# Substitutions in a helical minibinder against a bacterial protein-tyrosine-phosphatase

The target is a protein-tyrosine-phosphatase from Gammaproteobacteria: MKLLFVCLGNICRSPSAEAIYRSAFQSEGVTLDSAGTGSWHIGKAPDSRMLATLASHGVDASDLRARQFTAADFVQHDLIIVMDEQNRRDVERLRPAGDHTPVRLLLSYSNEYSGDVIDPYYEAQDGFELCFAQIQSGCSGLWEQIKQ

The starting binder has 74 residues: VSAREREIRRAAREAGEELKRRRREARRRNGPSALYTEEAMAAVREAIELLSKKLGLSPKEKNRLIHLLMRELQ

Predicted complex (target, then binder):
Amino acid sequence: MKLLFVCLGNICRSPSAEAIYRSAFQSEGVTLDSAGTGSWHIGKAPDSRMLATLASHGVDASDLRARQFTAADFVQHDLIIVMDEQNRRDVERLRPAGDHTPVRLLLSYSNEYSGDVIDPYYEAQDGFELCFAQIQSGCSGLWEQIKQ
Amino acid sequence: VSAREREIRRAAREAGEELKRRRREARRRNGPSALYTEEAMAAVREAIELLSKKLGLSPKEKNRLIHLLMRELQ
Repeated sequence: MKLLFVCLGNICRSPSAEAIYRSAFQSEGVTLDSAGTGSWHIGKAPDSRMLATLASHGVDASDLRARQFTAADFVQHDLIIVMDEQNRRDVERLRPAGDHTPVRLLLSYSNEYSGDVIDPYYEAQDGFELCFAQIQSGCSGLWEQIKQ
Repeated sequence: VSAREREIRRAAREAGEELKRRRREARRRNGPSALYTEEAMAAVREAIELLSKKLGLSPKEKNRLIHLLMRELQ
């Protein structure tokens, strides 16, 4: 199974989801990737504040680099996981004709949180811990679904 | 589209035009650089915060503004 995590910039939320899933929920036959719907940060490492938050929880995302989501990603992945409703709209705009690849909100897999994962890039410092908690909860529930 | 959505779109376009103008001026003086990119993103965050307060944006509306402005600036 090929999982793709998608947010706006691919420097906070979606690389955190990739790294958290990779670190805590390793599984044979599952490949992980992340991308952004915007082009702002292409080639950059994750935000240093997010890296510090992840590291404090034992998660290393320092190898990841931002890339842009494209229509080819629908064909190349089995499931696309978005962080918020706007991500879903932006991703759906690029869906090729006849493609049926599922696009799901990450927190639809959480039994603790609902709605959108906070975008900590545009929030005060304490948004990074909430972002981590939301993503961990969503990734845990996603793993439970996939392993069945 | 609602009157509120049109207001948010207008704010994104106006802020986007000003930020694009500043980006072109900075590129003319300094050339394309990583340092300008960091300043540009700081200006974007500041604009979003000021507009969020001025318009009394809900979290969902703020997220909408963020996405519209970033699209303007791509």

The site is mostly loops. One target loop presents Trp40 and His41, and another presents Tyr121, Tyr122 and Glu123. Leu8 and Asp84 lie nearby, along with a helix carrying Gln86, Arg89 and Asp90. The starting binder meets this mix of aromatic and polar surface mainly through its second and third helices.

All structures and binding outcomes here are computed predictions, with nothing measured. Each design is built on, and compared with, the best so far, which I call the template.

## Glutamate 17 to arginine, leucine 35 to asparagine, tyrosine 36 to methionine, glutamate 72 to arginine

The predicted verdict on these four substitutions is strongly stabilizing for binding. Leu35 and Tyr36, in the binder's loop between helices 1 and 2, make no lasting contact with the target. In their place, Asn35 lies against target Trp40, His41 and Lys44 and hydrogen bonds to the Ile42 backbone. Met36 rests on target Trp40, pairs with it backbone to backbone, and also makes a backbone hydrogen bond to Lys44. Elsewhere, the backbone of binder Met70 gains a hydrogen bond to Trp40.

Positions 17 (helix 1) and 72 (helix 3) stay out of the interface. The newly engaged loop is thus the likely source of the gain, though no substitution is tested alone. All four enter the template.

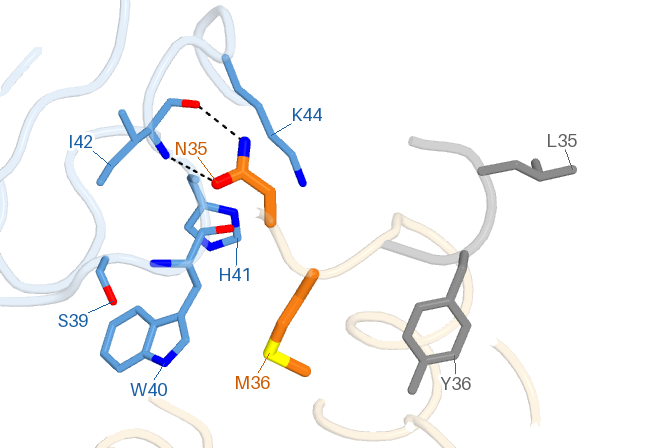
Leucine 35 to asparagine and tyrosine 36 to methionine, with the old binder laid onto the new pose, old side chains gray, new ones orange, and target Ser39, Trp40, His41, Ile42 and Lys44 blue. Here and below, any dashes link polar atoms that lie close in one sampled model; the text goes by what most predictions agree on, which may be fewer bonds.

## Glutamate 49 to tyrosine, asparagine 63 to glutamine, arginine 64 to asparagine, glutamine 74 to tryptophan

After these substitutions, the binder is expected to show a large loss in affinity. In the template, Asn63 and Arg64 on helix 3 hydrogen bond to target Asp84 and Gln86 respectively, while the terminal Gln74 bonds to target Ser39 and touches Trp40. Binder Glu49 has no regular partner.

The variant cannot be placed reliably on the target, so its contacts are unknown. Hydrogen bonds depend on reach, and altering these side chains plausibly disrupts several at once. The template stays.

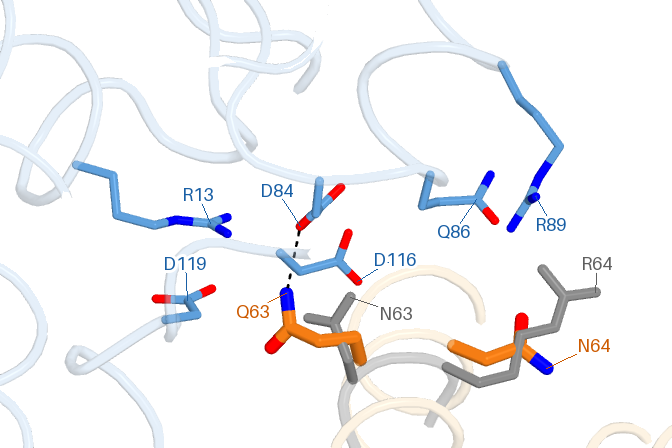
Asparagine 63 to glutamine and arginine 64 to asparagine, near target Asp84, Gln86 and Arg89.

## Threonine 37 to serine

The predicted call for serine at 37 is that it enhances binding. Neither residue at this loop position keeps contact with the target. However, binder Asn35 gains a hydrogen bond to the target His41 backbone and binder Gln74 gains one to the Ser39 backbone, while Met70 loses its bond to Trp40. Removing threonine's branch may let the loop settle more comfortably. Ser37 is carried forward.

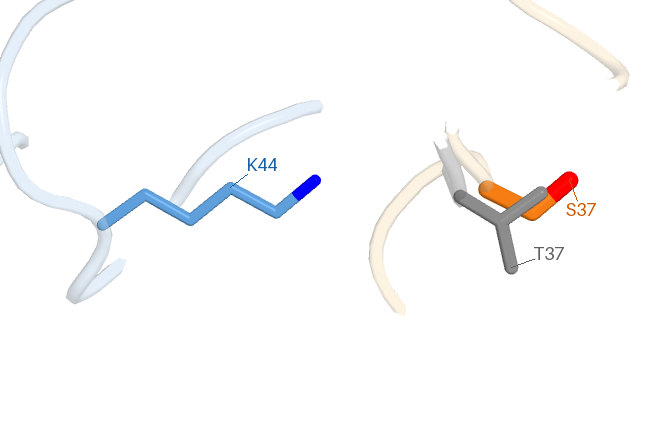
Threonine 37 to serine, with target Lys44.

## Serine 33 to threonine

Here threonine at 33 keeps modelled binding steady. This loop position has no persistent target contact with either side chain, so the extra methyl group seems to matter little. The template retains Ser33.

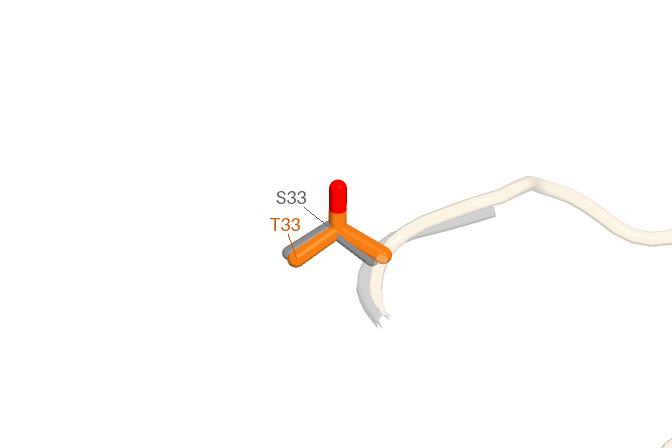
Serine 33 to threonine, with no target residue near enough to draw.

## Valine 44 to threonine, isoleucine 66 to arginine, arginine 71 to phenylalanine, leucine 73 to lysine

Predicted affinity after this set is sharply reduced. In the template, Ile66 on helix 3 sits against target Tyr122, which Val44 on helix 2 just grazes. Binder Arg71 forms a salt bridge with target Asp90, and the Leu73 backbone bonds to target Trp40.

No dependable bound arrangement emerges for the variant. A charge in place of a hydrophobic contact and the loss of a salt bridge are both reasonable suspects, but their effects cannot be separated. None of the set is kept.

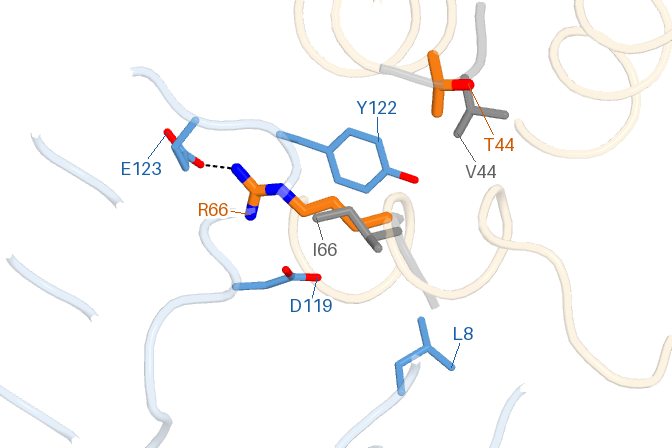
Isoleucine 66 to arginine and valine 44 to threonine, with target Leu8, Asp119, Tyr122 and Glu123.

## Arginine 23 to glutamine, lysine 62 to proline

In the prediction, this pair appears to compromise binding severely. Binder Arg23 on helix 1 only brushes target Ser39 and Trp40. Lys62 on helix 3 does more, bonding to the target Tyr122 backbone and forming a salt bridge with Glu123.

Proline can make neither interaction and may disturb the helix, which makes it the likelier cause. That remains an inference, since the variant's position on the target is uncertain. Both substitutions are dropped.

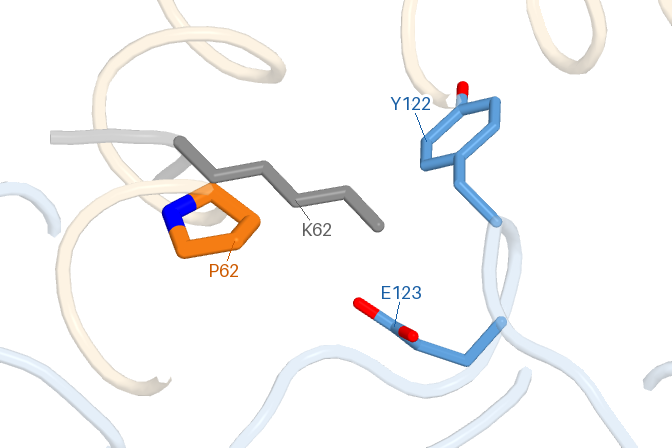
Lysine 62 to proline, beside target Tyr122 and Glu123.

## Methionine 41 to glutamine, isoleucine 48 to arginine

The computed verdict on these helix 2 substitutions is strongly destabilizing for binding. The template's Met41 lies against target His41 and Tyr121, and its Ile48 against Tyr122. The variant finds no convincing fit. Both replacements put polar groups where nonpolar side chains cover aromatic rings, which probably makes that surface costlier to bury. The template is unchanged.

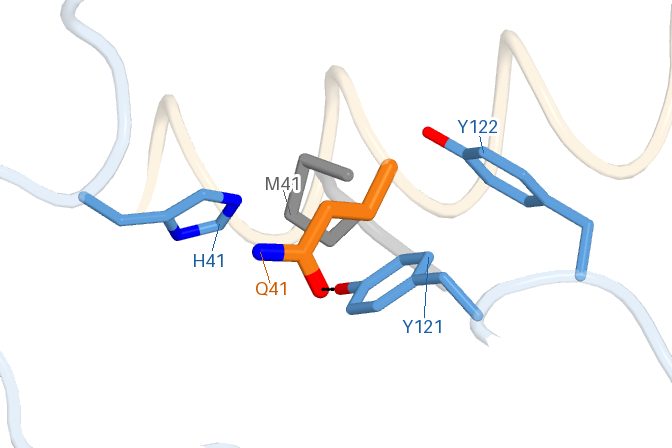
Methionine 41 to glutamine, with target His41, Tyr121 and Tyr122.

## Alanine 40 to leucine

With leucine at 40, the binder is predicted to lose a great deal of affinity. This helix 2 position makes no sustained target contact before or after. Yet binder Asn35 loses both its packing and its hydrogen bond with target His41, and Leu73 loses its backbone bond to target Trp40. The larger side chain may crowd the binder's own structure and shift the neighbouring loop. Ala40 stays.

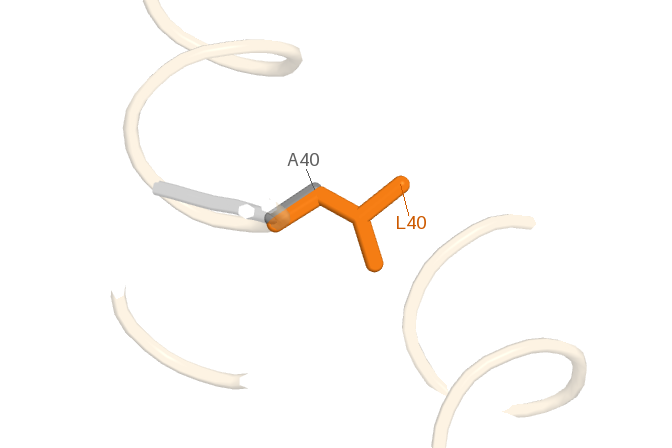
Alanine 40 to leucine in the binder, with no target residue within drawing range.

## Arginine 45 to lysine, isoleucine 66 to serine

The predicted call on this pair is that it greatly reduces binding. Binder Arg45 on helix 2 hydrogen bonds to target Tyr121 and lies along Tyr121 and Tyr122, despite the nearby positive charge of target Arg49. Binder Ile66 also covers Tyr122.

Lysine keeps the charge but lacks arginine's flat guanidinium group, and serine offers little nonpolar surface. Either could hurt, and there is no trustworthy model of the complex to decide between them. Neither is adopted.

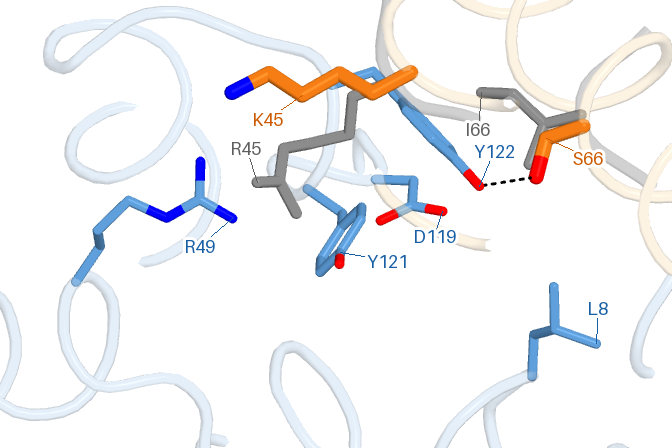
Arginine 45 to lysine and isoleucine 66 to serine, near target Arg49, Tyr121 and Tyr122.

## Arginine 23 to glycine, isoleucine 66 to asparagine

Here the two substitutions lower predicted binding steeply, and the binder's placement is unresolved. Glycine removes Arg23's light touch on target Ser39 and Trp40 and may loosen helix 1. Asparagine puts an amide where Ile66 meets target Tyr122. Every polar replacement at 66 has accompanied a large loss, suggesting a need for hydrophobicity, although each comes with other changes. The template stands.

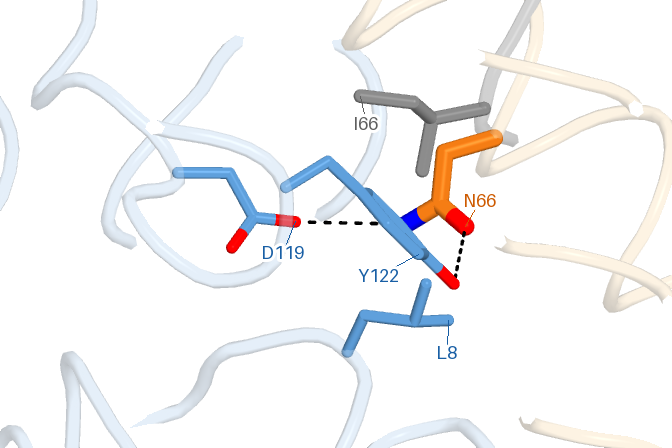
Isoleucine 66 to asparagine, with target Leu8, Asp119 and Tyr122.

## Alanine 26 to glutamate, glutamate 49 to alanine

Computed affinity after this pair is improved. Neither position 26 on helix 1 nor 49 on helix 2 holds a target contact in either version, so the contacts do not explain the gain. Glutamate might suit the arginine-rich first helix, and alanine generally favors helices, but these are guesses. Both join the template.

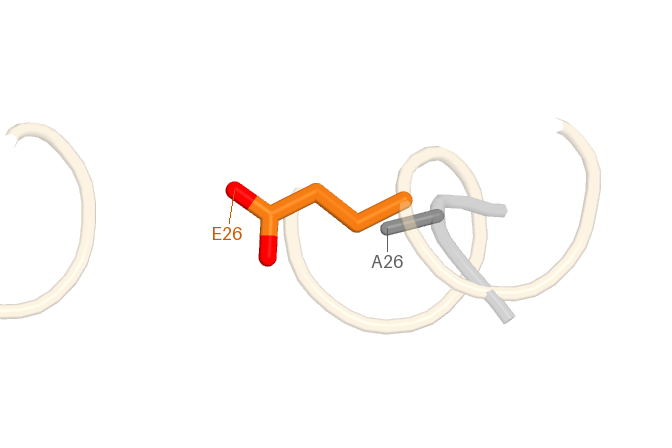
Alanine 26 to glutamate, with no target residue close enough to show.

## Arginine 23 to lysine, glutamate 38 to tyrosine, histidine 67 to phenylalanine, glutamine 74 to asparagine

As modelled, this set appears to weaken binding greatly. In the template, Arg23 and Glu38 only skim target Trp40 and Lys44 respectively, and Gln74 leans on Trp40. His67 on helix 3 is more involved, fitting against target Leu8 and Gln86 and hydrogen bonding to Asp84.

Phenylalanine cannot supply that bond, but with four changes and no reliable bound structure, the cause stays open. The set is discarded.

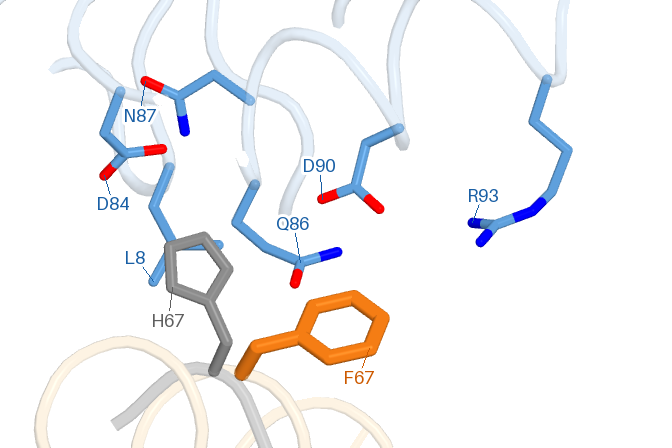
Histidine 67 to phenylalanine, near target Leu8, Asp84, Gln86, Asp90 and Arg93.

## Asparagine 35 to aspartate, methionine 41 to phenylalanine, asparagine 63 to glutamine, arginine 71 to tyrosine

The predicted verdict on this combination is heavily destabilizing for binding. Binder Asn35 bonds to the target backbone at His41 and Ile42, whereas Asp35 merely grazes Trp40 and Lys44. This fits the chemistry, since aspartate lacks the amide's hydrogen bond donor. Gln63 gives up Asn63's bond to target Asp84. Binder Met36 and Lys62 also lose their bonds to the backbones of target Trp40 and Tyr122.

Some contacts are added: binder Phe41 reaches Trp40 as well as His41 and Tyr121, Tyr71 bonds to Asp90 where Arg71 now only brushes it, and Met70 meets Tyr122. They apparently fail to offset the losses, and the template is retained.

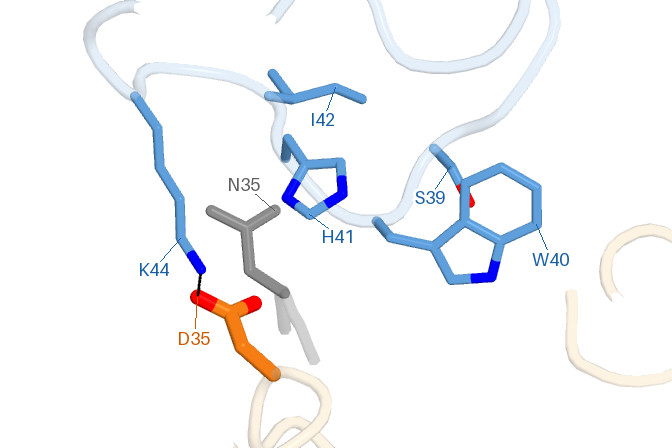
Asparagine 35 to aspartate, with target Ser39, Trp40, His41, Ile42 and Lys44.

## Isoleucine 66 to valine

With valine at 66, the binder is expected to match the template in affinity. Valine rests on target Tyr122 as isoleucine does, so a slightly smaller branched hydrophobe seems sufficient. With no advantage to the change, Ile66 remains.

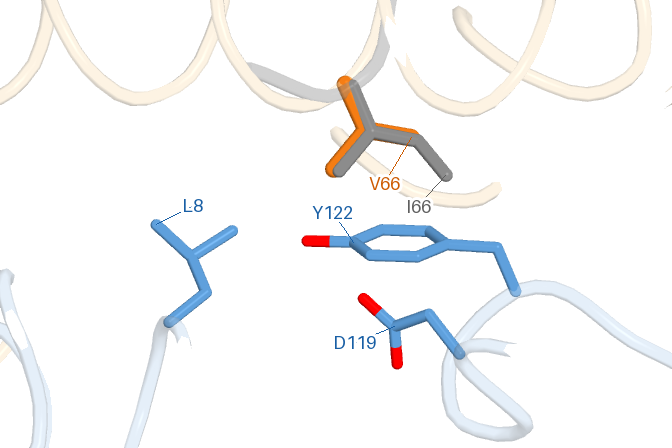
Isoleucine 66 to valine, with target Leu8, Asp119 and Tyr122.

## Methionine 36 to phenylalanine

The predicted call for phenylalanine at 36 is that it reduces binding. Both versions of this loop residue touch target Trp40 and pair with its backbone, so the contacts offer no clear explanation. Flexible methionine may adapt to the indole better than a rigid ring can. Met36 is kept.

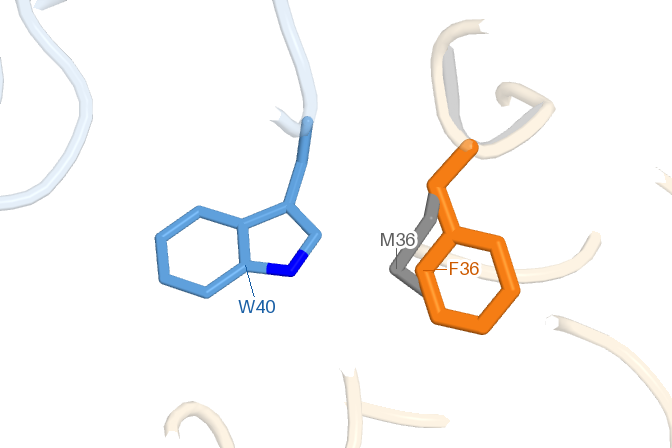
Methionine 36 to phenylalanine, beside target Trp40.

## Histidine 67 to phenylalanine

Here phenylalanine at 67, on its own, lowers modelled binding sharply. It still meets target Gln86 and now touches Asp90, but it loses histidine's contact with Leu8 and hydrogen bond to Asp84. A regained backbone bond from binder Met70 to target Trp40 does not compensate. This spot seems to need a ring that can hydrogen bond, and the substitution could by itself account for the loss in the earlier set containing it. His67 stays.

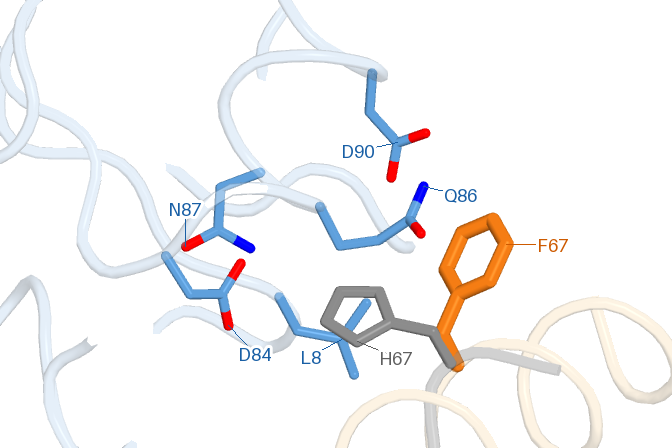
Histidine 67 to phenylalanine, with target Leu8, Asp84, Gln86, Asn87 and Asp90.

## The resulting binder and what the target wants

The best design overall is: VSAREREIRRAAREAGRELKRRRREERRRNGPSANMSEEAMAAVREAIALLSKKLGLSPKEKNRLIHLLMRRLQ

It carries Arg17, Glu26, Asn35, Met36, Ser37, Ala49 and Arg72. Its predicted binding is far better than the starting binder's, and its interface is modelled with confidence.

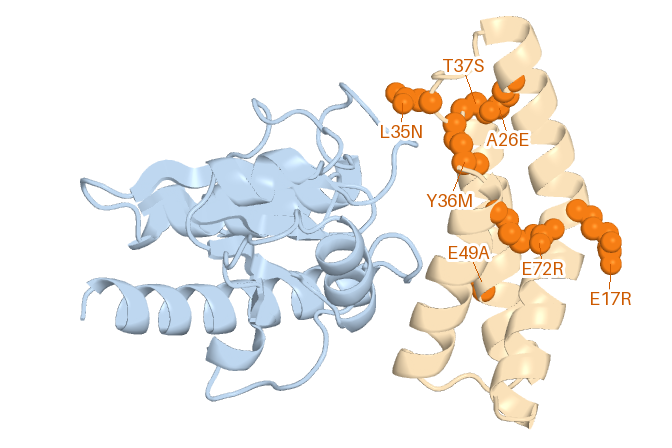
The whole final complex, with the target pale blue, the binder pale orange, and side chains that differ from the start as orange spheres.

The predictions favor a binder loop that grips the target from Trp40 to Ile42, with a hydrogen-bonding amide at 35 and flexible methionine at 36. Small residues nearby, Ser37 and Ala40, appear to help indirectly. Binder Met70, Leu73 and Gln74 also engage target Trp40.

Around target Tyr121 and Tyr122, they favor nonpolar cover from binder Met41, Ile48 and isoleucine or valine at 66, with Arg45 bonding to Tyr121 and Lys62 pairing with Glu123. At target Asp84 and Gln86, they favor the binder's polar Asn63, Arg64 and His67. The evidence for His67 is direct, while most of these other preferences rest on combined substitutions.

The changes to avoid, by these predictions, are polar residues on the hydrophobic face, aspartate at 35, proline at 62, bulk at 40, and phenylalanine at 36 or 67. Although the site is rich in aromatic rings, every design that adds one to the binder has weaker predicted binding.